The starting design was a 78-residue minibinder that laid two helices against a DUF5319 domain-containing protein from Umezawaea.

Target sequence: MAEPEEDHEHPELGDEERAELVGDLSDLAVYQALLEPGGVRGIVVDCGECEEPHFHDWALLRASLEQLLHDGRMRPHEPAYDPDPSSYVTWEYCRGYADGVTASEEAR

Starting sequence: SPREEIAAIIEAMRLLGEEASSELGERLLEEAKERALHLLEYFVRRGLITDPEEIEKIKEKIYEVYKKSLEEIRRKMQ

Here is the predicted structure of the unmutated complex.
Amino acid sequence: MAEPEEDHEHPELGDEERAELVGDLSDLAVYQALLEPGGVRGIVVDCGECEEPHFHDWALLRASLEQLLHDGRMRPHEPAYDPDPSSYVTWEYCRGYADGVTASEEAR
Amino acid sequence: SPREEIAAIIEAMRLLGEEASSELGERLLEEAKERALHLLEYFVRRGLITDPEEIEKIKEKIYEVYKKSLEEIRRKMQ
Repeated sequence: MAEPEEDHEHPELGDEERAELVGDLSDLAVYQALLEPGGVRGIVVDCGECEEPHFHDWALLRASLEQLLHDGRMRPHEPAYDPDPSSYVTWEYCRGYADGVTASEEAR
Repeated sequence: SPREEIAAIIEAMRLLGEEASSELGERLLEEAKERALHLLEYFVRRGLITDPEEIEKIKEKIYEVYKKSLEEIRRKMQ
């Protein structure tokens, strides 16, 4: 039977939620640019569904957010096949790092 | 790559112009513009983008998209 879309496929993304998601894509590009050269491979998030940390390589996280923006539904991530946890940082760490770089540039 | 990351921010700014219609959108657009400019400066300081003509073109693109997207958001707020 044709029921491929889950009940969350319906767009519950309002204008503000879409704007915030686009802002997240912008932030993600900054974070990757600043942190990937130093060896950070991506972002670790806590998954509320499986109660385990999920390690998202930069490209995979970007694809997931783009999918959410496009059709209103977050695709299930695929767990990294053997992540080195020390190569991943939290979103909050990235934000603090990027804010620090911004403050340094503005102080010049 | 450095150029791809700046391009991704510019695309996000363009999408804000299409999707947003509120003060939140304006704030996010302003933040994205500042992030793109600071990231460009960061790449220049690190020697990752060195061609002065390319640097100027990237700056012009950032400002062009910012202004267009801001006008689009503000028009929808009126």

All structures and binding changes described here were computed, not observed in experiments.

On the binder's first helix, Ile9, Ala12, Leu15 and Leu16 covered target Val30, Ser26, Val22 and Ala19. On its second, Leu39 and Tyr42 met target Ala33, Leu34 and Val101, while Arg35 paired with target Asp99. Each mutant was built on and compared with the baseline, the best design up to that point.

Predicted binding after I9Y/E31Q was far worse than that of the baseline. Binder Ile9 had rested on target Val30, and Glu31 had formed a salt bridge with target Arg95. The mutant could not be placed reliably. Tyrosine may have been too bulky, but neither mutation was tested alone.

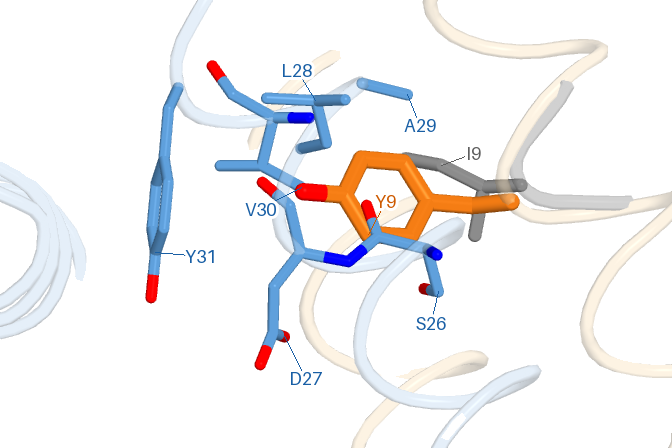
I9Y laid onto the baseline pose near target Ala29 and Val30, with the old side chain gray, the new one orange and target residues blue. These views use one predicted model apiece and draw its polar contacts as dashes; some don't hold up in repeat predictions, and the text doesn't count them.

The predicted effect of L16R/F43V was much weaker binding. Binder Leu16 had covered target Ala19 and Val22, while Phe43 had grazed target Ala33. No dependable binding arrangement emerged. A charge on that nonpolar patch was a plausible cause, though shrinking Phe43 could also have disturbed the binder's fold.

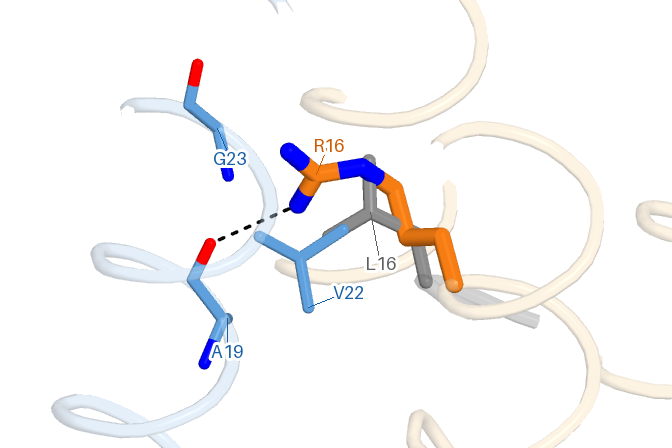
L16R beside target Ala19, Val22 and Gly23.

With L39M, the baseline was predicted to remain the better binder. Leucine had contacted target Ala33 and Leu34; methionine kept Leu34 but traded Ala33 for Val30. The branched, less flexible leucine perhaps fitted this surface more snugly.

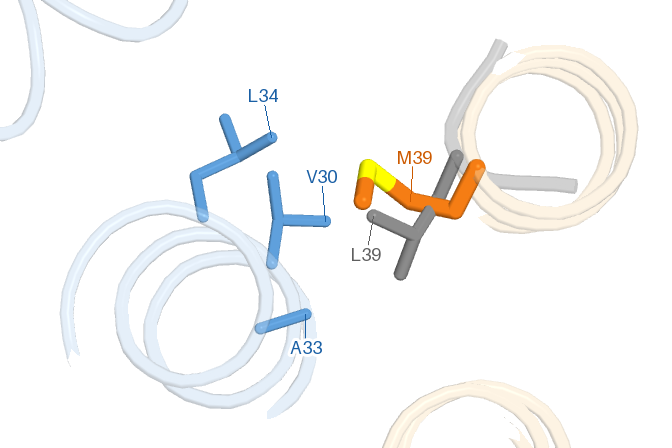
L39M beside target Val30, Ala33 and Leu34.

Against the baseline, E19V won on predicted affinity by a large margin and was carried forward. The binder's glutamate had lain against target Arg18 and formed a salt bridge with it; valine kept the contact without the bridge. This suggested that nonpolar contact with arginine's long carbon stem mattered more than an ion pair, which must compete with water.

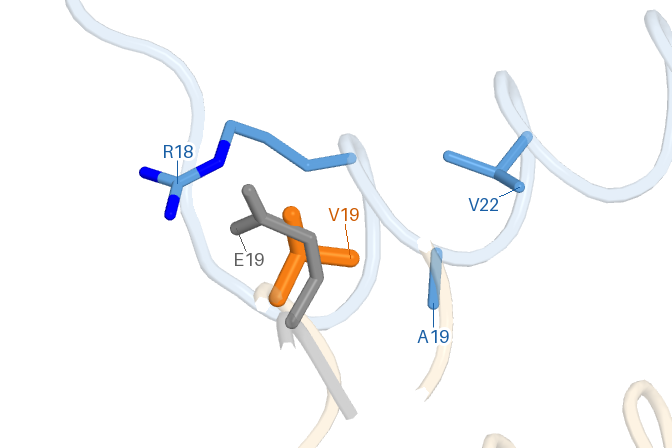
E19V beside target Arg18, Ala19 and Val22.

Put simply, R35H/L39F was expected to make the binder stick far less tightly. In this baseline, binder Arg35 had touched target Val30 and paired with target Asp27, while Leu39 had covered target Ala33 and Leu34. The mutant's placement was uncertain, and either lost reach and charge or an oversized ring could have been responsible.

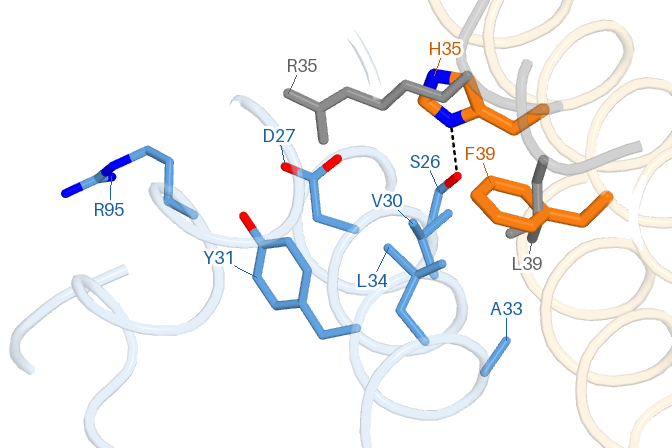
R35H/L39F near target Asp27, Val30, Ala33 and Leu34.

Computed binding after E31R was on par with the baseline, which was retained. Binder Glu31 by then had no consistent partner, and arginine only brushed target Asp27. A position that tolerated charge reversal probably contributed little.

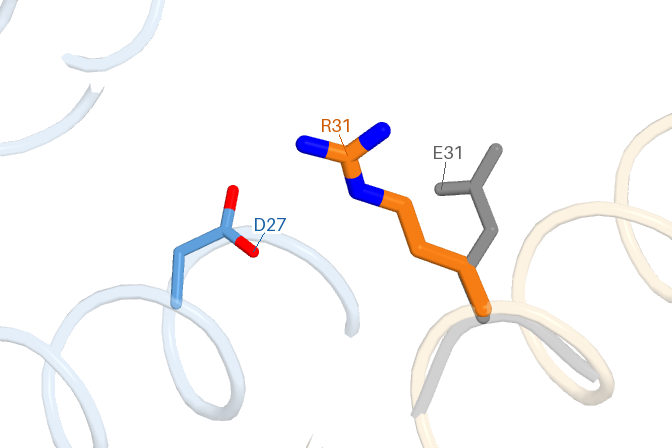
E31R near target Asp27.

The modelled effect of L24K/Y42R was neither stronger nor weaker binding, and the pair was not adopted. Binder Leu24 had touched target Glu16 and Glu20; lysine kept Glu20 and formed a salt bridge with it. Binder Arg42 retained tyrosine's contact with target Leu34 but exchanged target Val101 for a salt bridge to Glu105. Gains and losses may have cancelled.

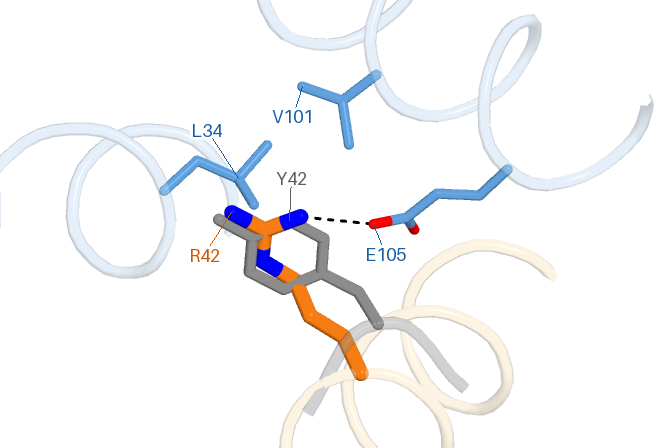
Y42R beside target Leu34, Val101 and Glu105.

I9K/H38R left the baseline as by far the better predicted binder. Binder Ile9 and His38 had leaned on target Val30 and Thr102, respectively, and the mutant had no trustworthy docked position. As with I9Y, losing isoleucine's fit against valine was a possible cause, again confounded by a second mutation.

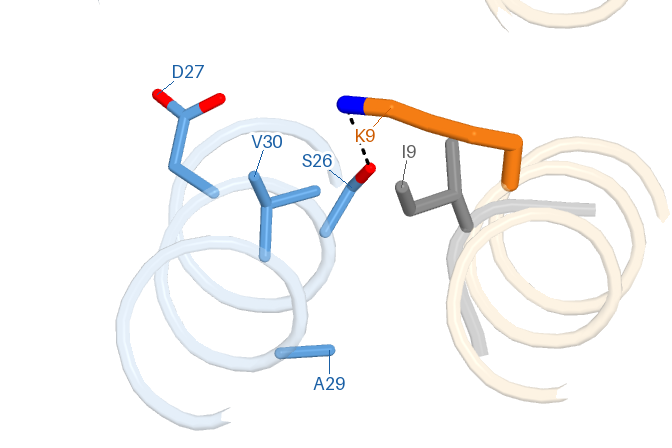
I9K near target Ser26, Asp27, Ala29 and Val30.

A8R/L24K won on modelled affinity and became the baseline. Binder Ala8 had scarcely reached target Ala29, whereas arginine lay against target Arg62 despite their like charges. Binder Lys24 kept leucine's contacts with target Glu16 and Glu20 and added a salt bridge to the latter, a natural match for this acidic patch. Either mutation, or both, could have supplied the gain.

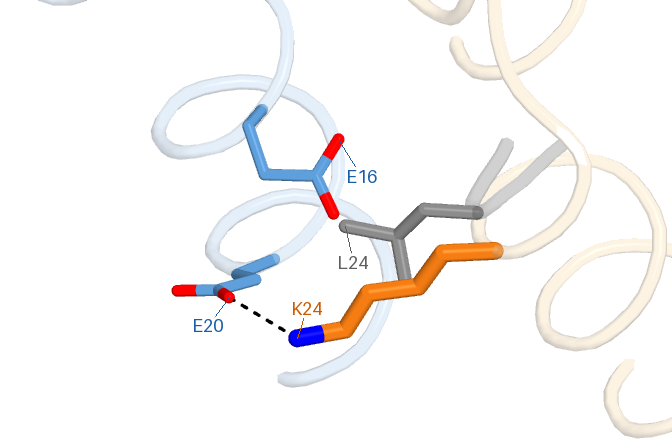
L24K beside target Glu16 and Glu20.

S22R/R45Q was predicted to loosen the binder's hold. Binder Ser22, in the loop between the helices, had hydrogen-bonded to target Glu16; arginine found no lasting partner. Binder Gln45 replaced a like-charge contact with target Arg108 by a hydrogen bond, but gave up the salt bridge to target Glu105. Either lost interaction could have mattered.

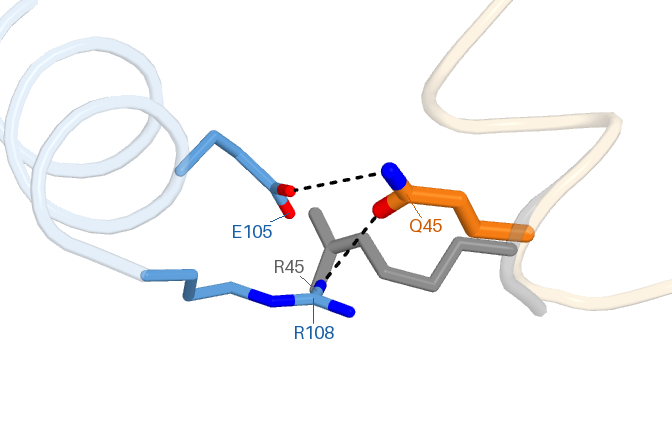
R45Q beside target Glu105 and Arg108.

Predicted binding after E5A/V19L was better than that of the baseline, and both mutations were kept. Binder Glu5 had rested on target Ala33, while alanine only skimmed it and Ala29. Binder Leu19 preserved valine's contacts with target Arg18 and Ala19 and also reached Asp15. Nearby, binder Ser21 gained hydrogen bonds to target Glu16. Leucine's longer reach may have helped, although its share was not isolated.

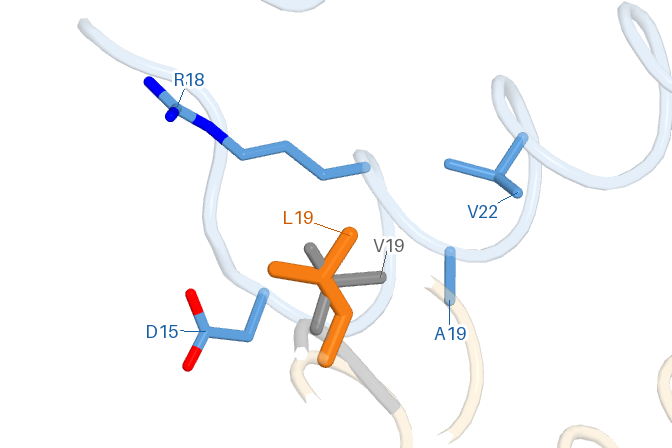
V19L beside target Asp15, Arg18 and Ala19.

The expected effect of L19N/Y42V was weaker binding. Binder Asn19 held only target Arg18, losing Asp15 and Ala19. Binder Val42 touched target Glu105 instead of Leu34 and Val101. Both mutations removed nonpolar contact, which probably outweighed a new salt bridge from binder Lys24 to target Glu16.

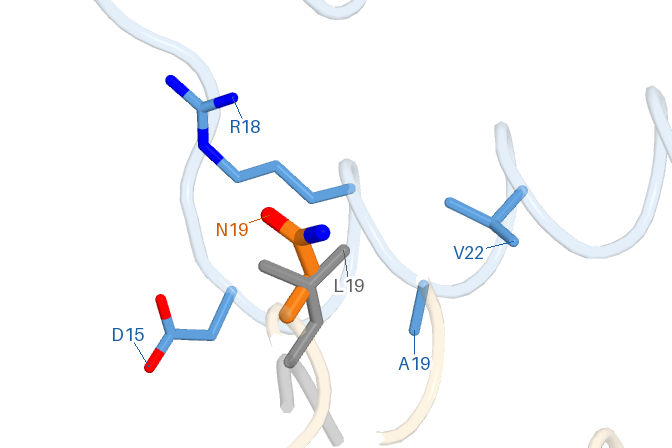
L19N beside target Asp15, Arg18 and Ala19.

With L19I/Y42H, the baseline was matched in predicted binding and stayed in place. Isoleucine reproduced leucine's contacts with target Asp15, Arg18 and Ala19. Histidine preserved tyrosine's contacts with target Leu34 and Val101 and hydrogen-bonded to Glu105. Similar side chains apparently did similar jobs.

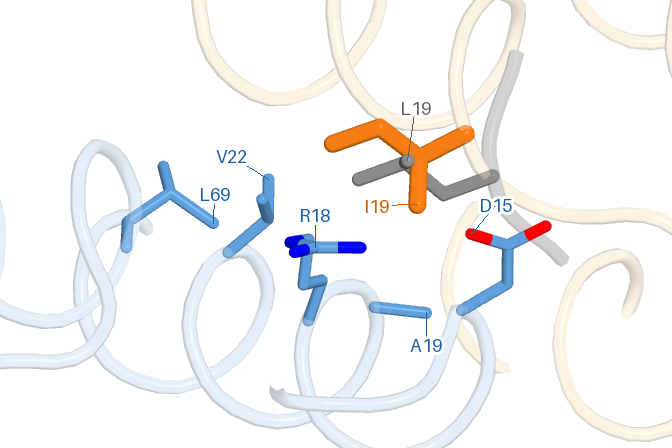
L19I near target Asp15, Arg18, Ala19 and Val22.

Against the baseline, R8A lost on computed affinity. Binder Arg8 had spanned target Ala29 and Arg62, while alanine made only glancing contact with Ala29. Binder Arg35 also switched its salt bridge from target Asp99 to Asp27. This lone reversal supported a contribution from Arg8, whose packing seemingly outweighed the charge repulsion.

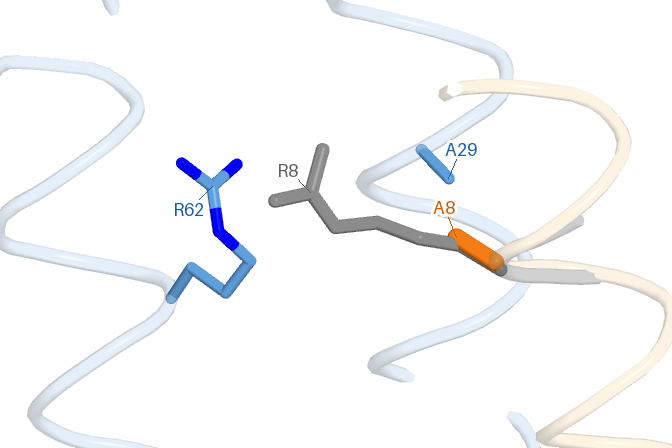
R8A near target Ala29 and Arg62.

L16W was modelled to make the binder stick much less tightly. Tryptophan kept leucine's contact with target Val22 but moved from Ala19 to Gly23, and binder Ser21 and Ser22 lost their hydrogen bonds to target Glu16. The large ring may have wedged the neighbouring loop away.

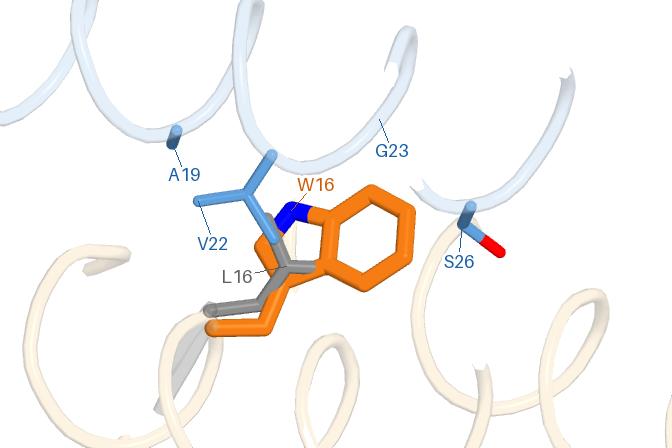
L16W beside target Ala19, Val22 and Gly23.

Predicted binding after R35W was worse than that of the baseline. Binder Arg35 had touched target Val30 and Ala98, hydrogen-bonded to the target's Ala98 backbone and Thr102, and paired with its Asp99. Tryptophan instead met target Val22, Leu25 and Ser26 with the binder sitting differently, presumably because it could not replace that polar network.

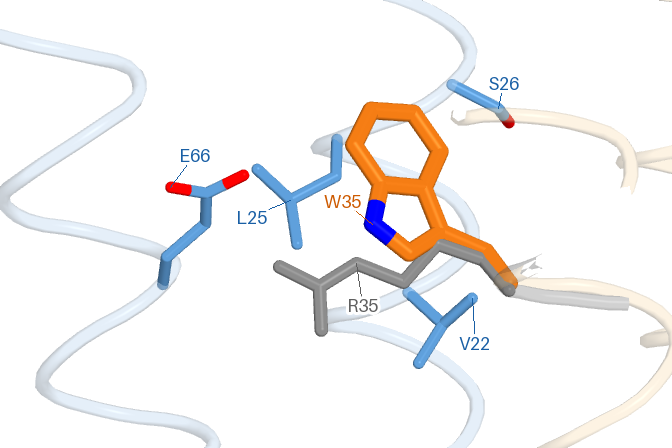
R35W near target Val22, Leu25 and Ser26, with the old binder laid onto the new pose.

The best design overall carried E5A/A8R/E19L/L24K relative to the start. It was predicted to bind far better, with a confidently modelled interface.

Final sequence: SPREAIARIIEAMRLLGELASSEKGERLLEEAKERALHLLEYFVRRGLITDPEEIEKIKEKIYEVYKKSLEEIRRKMQ

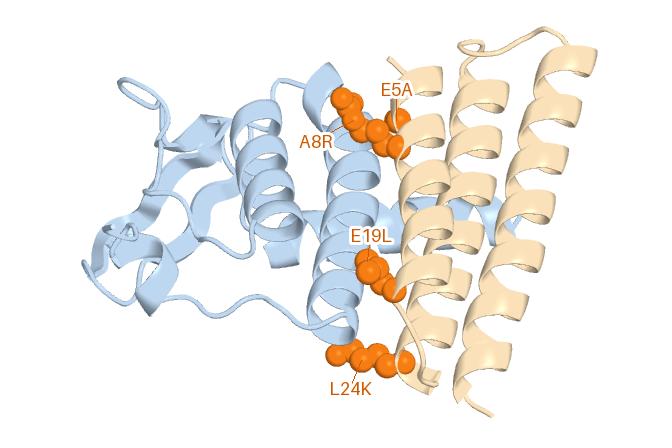
The final complex, with the target pale blue, the binder pale orange and the E5A/A8R/E19L/L24K side chains as orange spheres.

The predictions favored aliphatic binder residues along the target helix: Ile9 against Val30, Leu16 against Ala19 and Val22, and Leu39 against Ala33 and Leu34. At binder position 19, beside target Arg18, valine clearly beat glutamate, and the best-ranked mutants carried leucine or isoleucine. Position 42 kept both target Leu34 and Val101 covered when it held a tyrosine or histidine ring.

Around that core, the favored binder had Arg8 reaching target Arg62, Lys24 paired with target Glu20, Arg35 with target Asp99, Arg45 with target Glu105, and loop serines bonded to target Glu16. Of these, only Arg8 and Arg35 were tested singly. The predictions argued against tryptophan at binder positions 16 or 35, methionine at 39 and alanine at 8 and, less directly through double mutants, against charge at 9 or 16 and aromatic bulk at 9 or 39.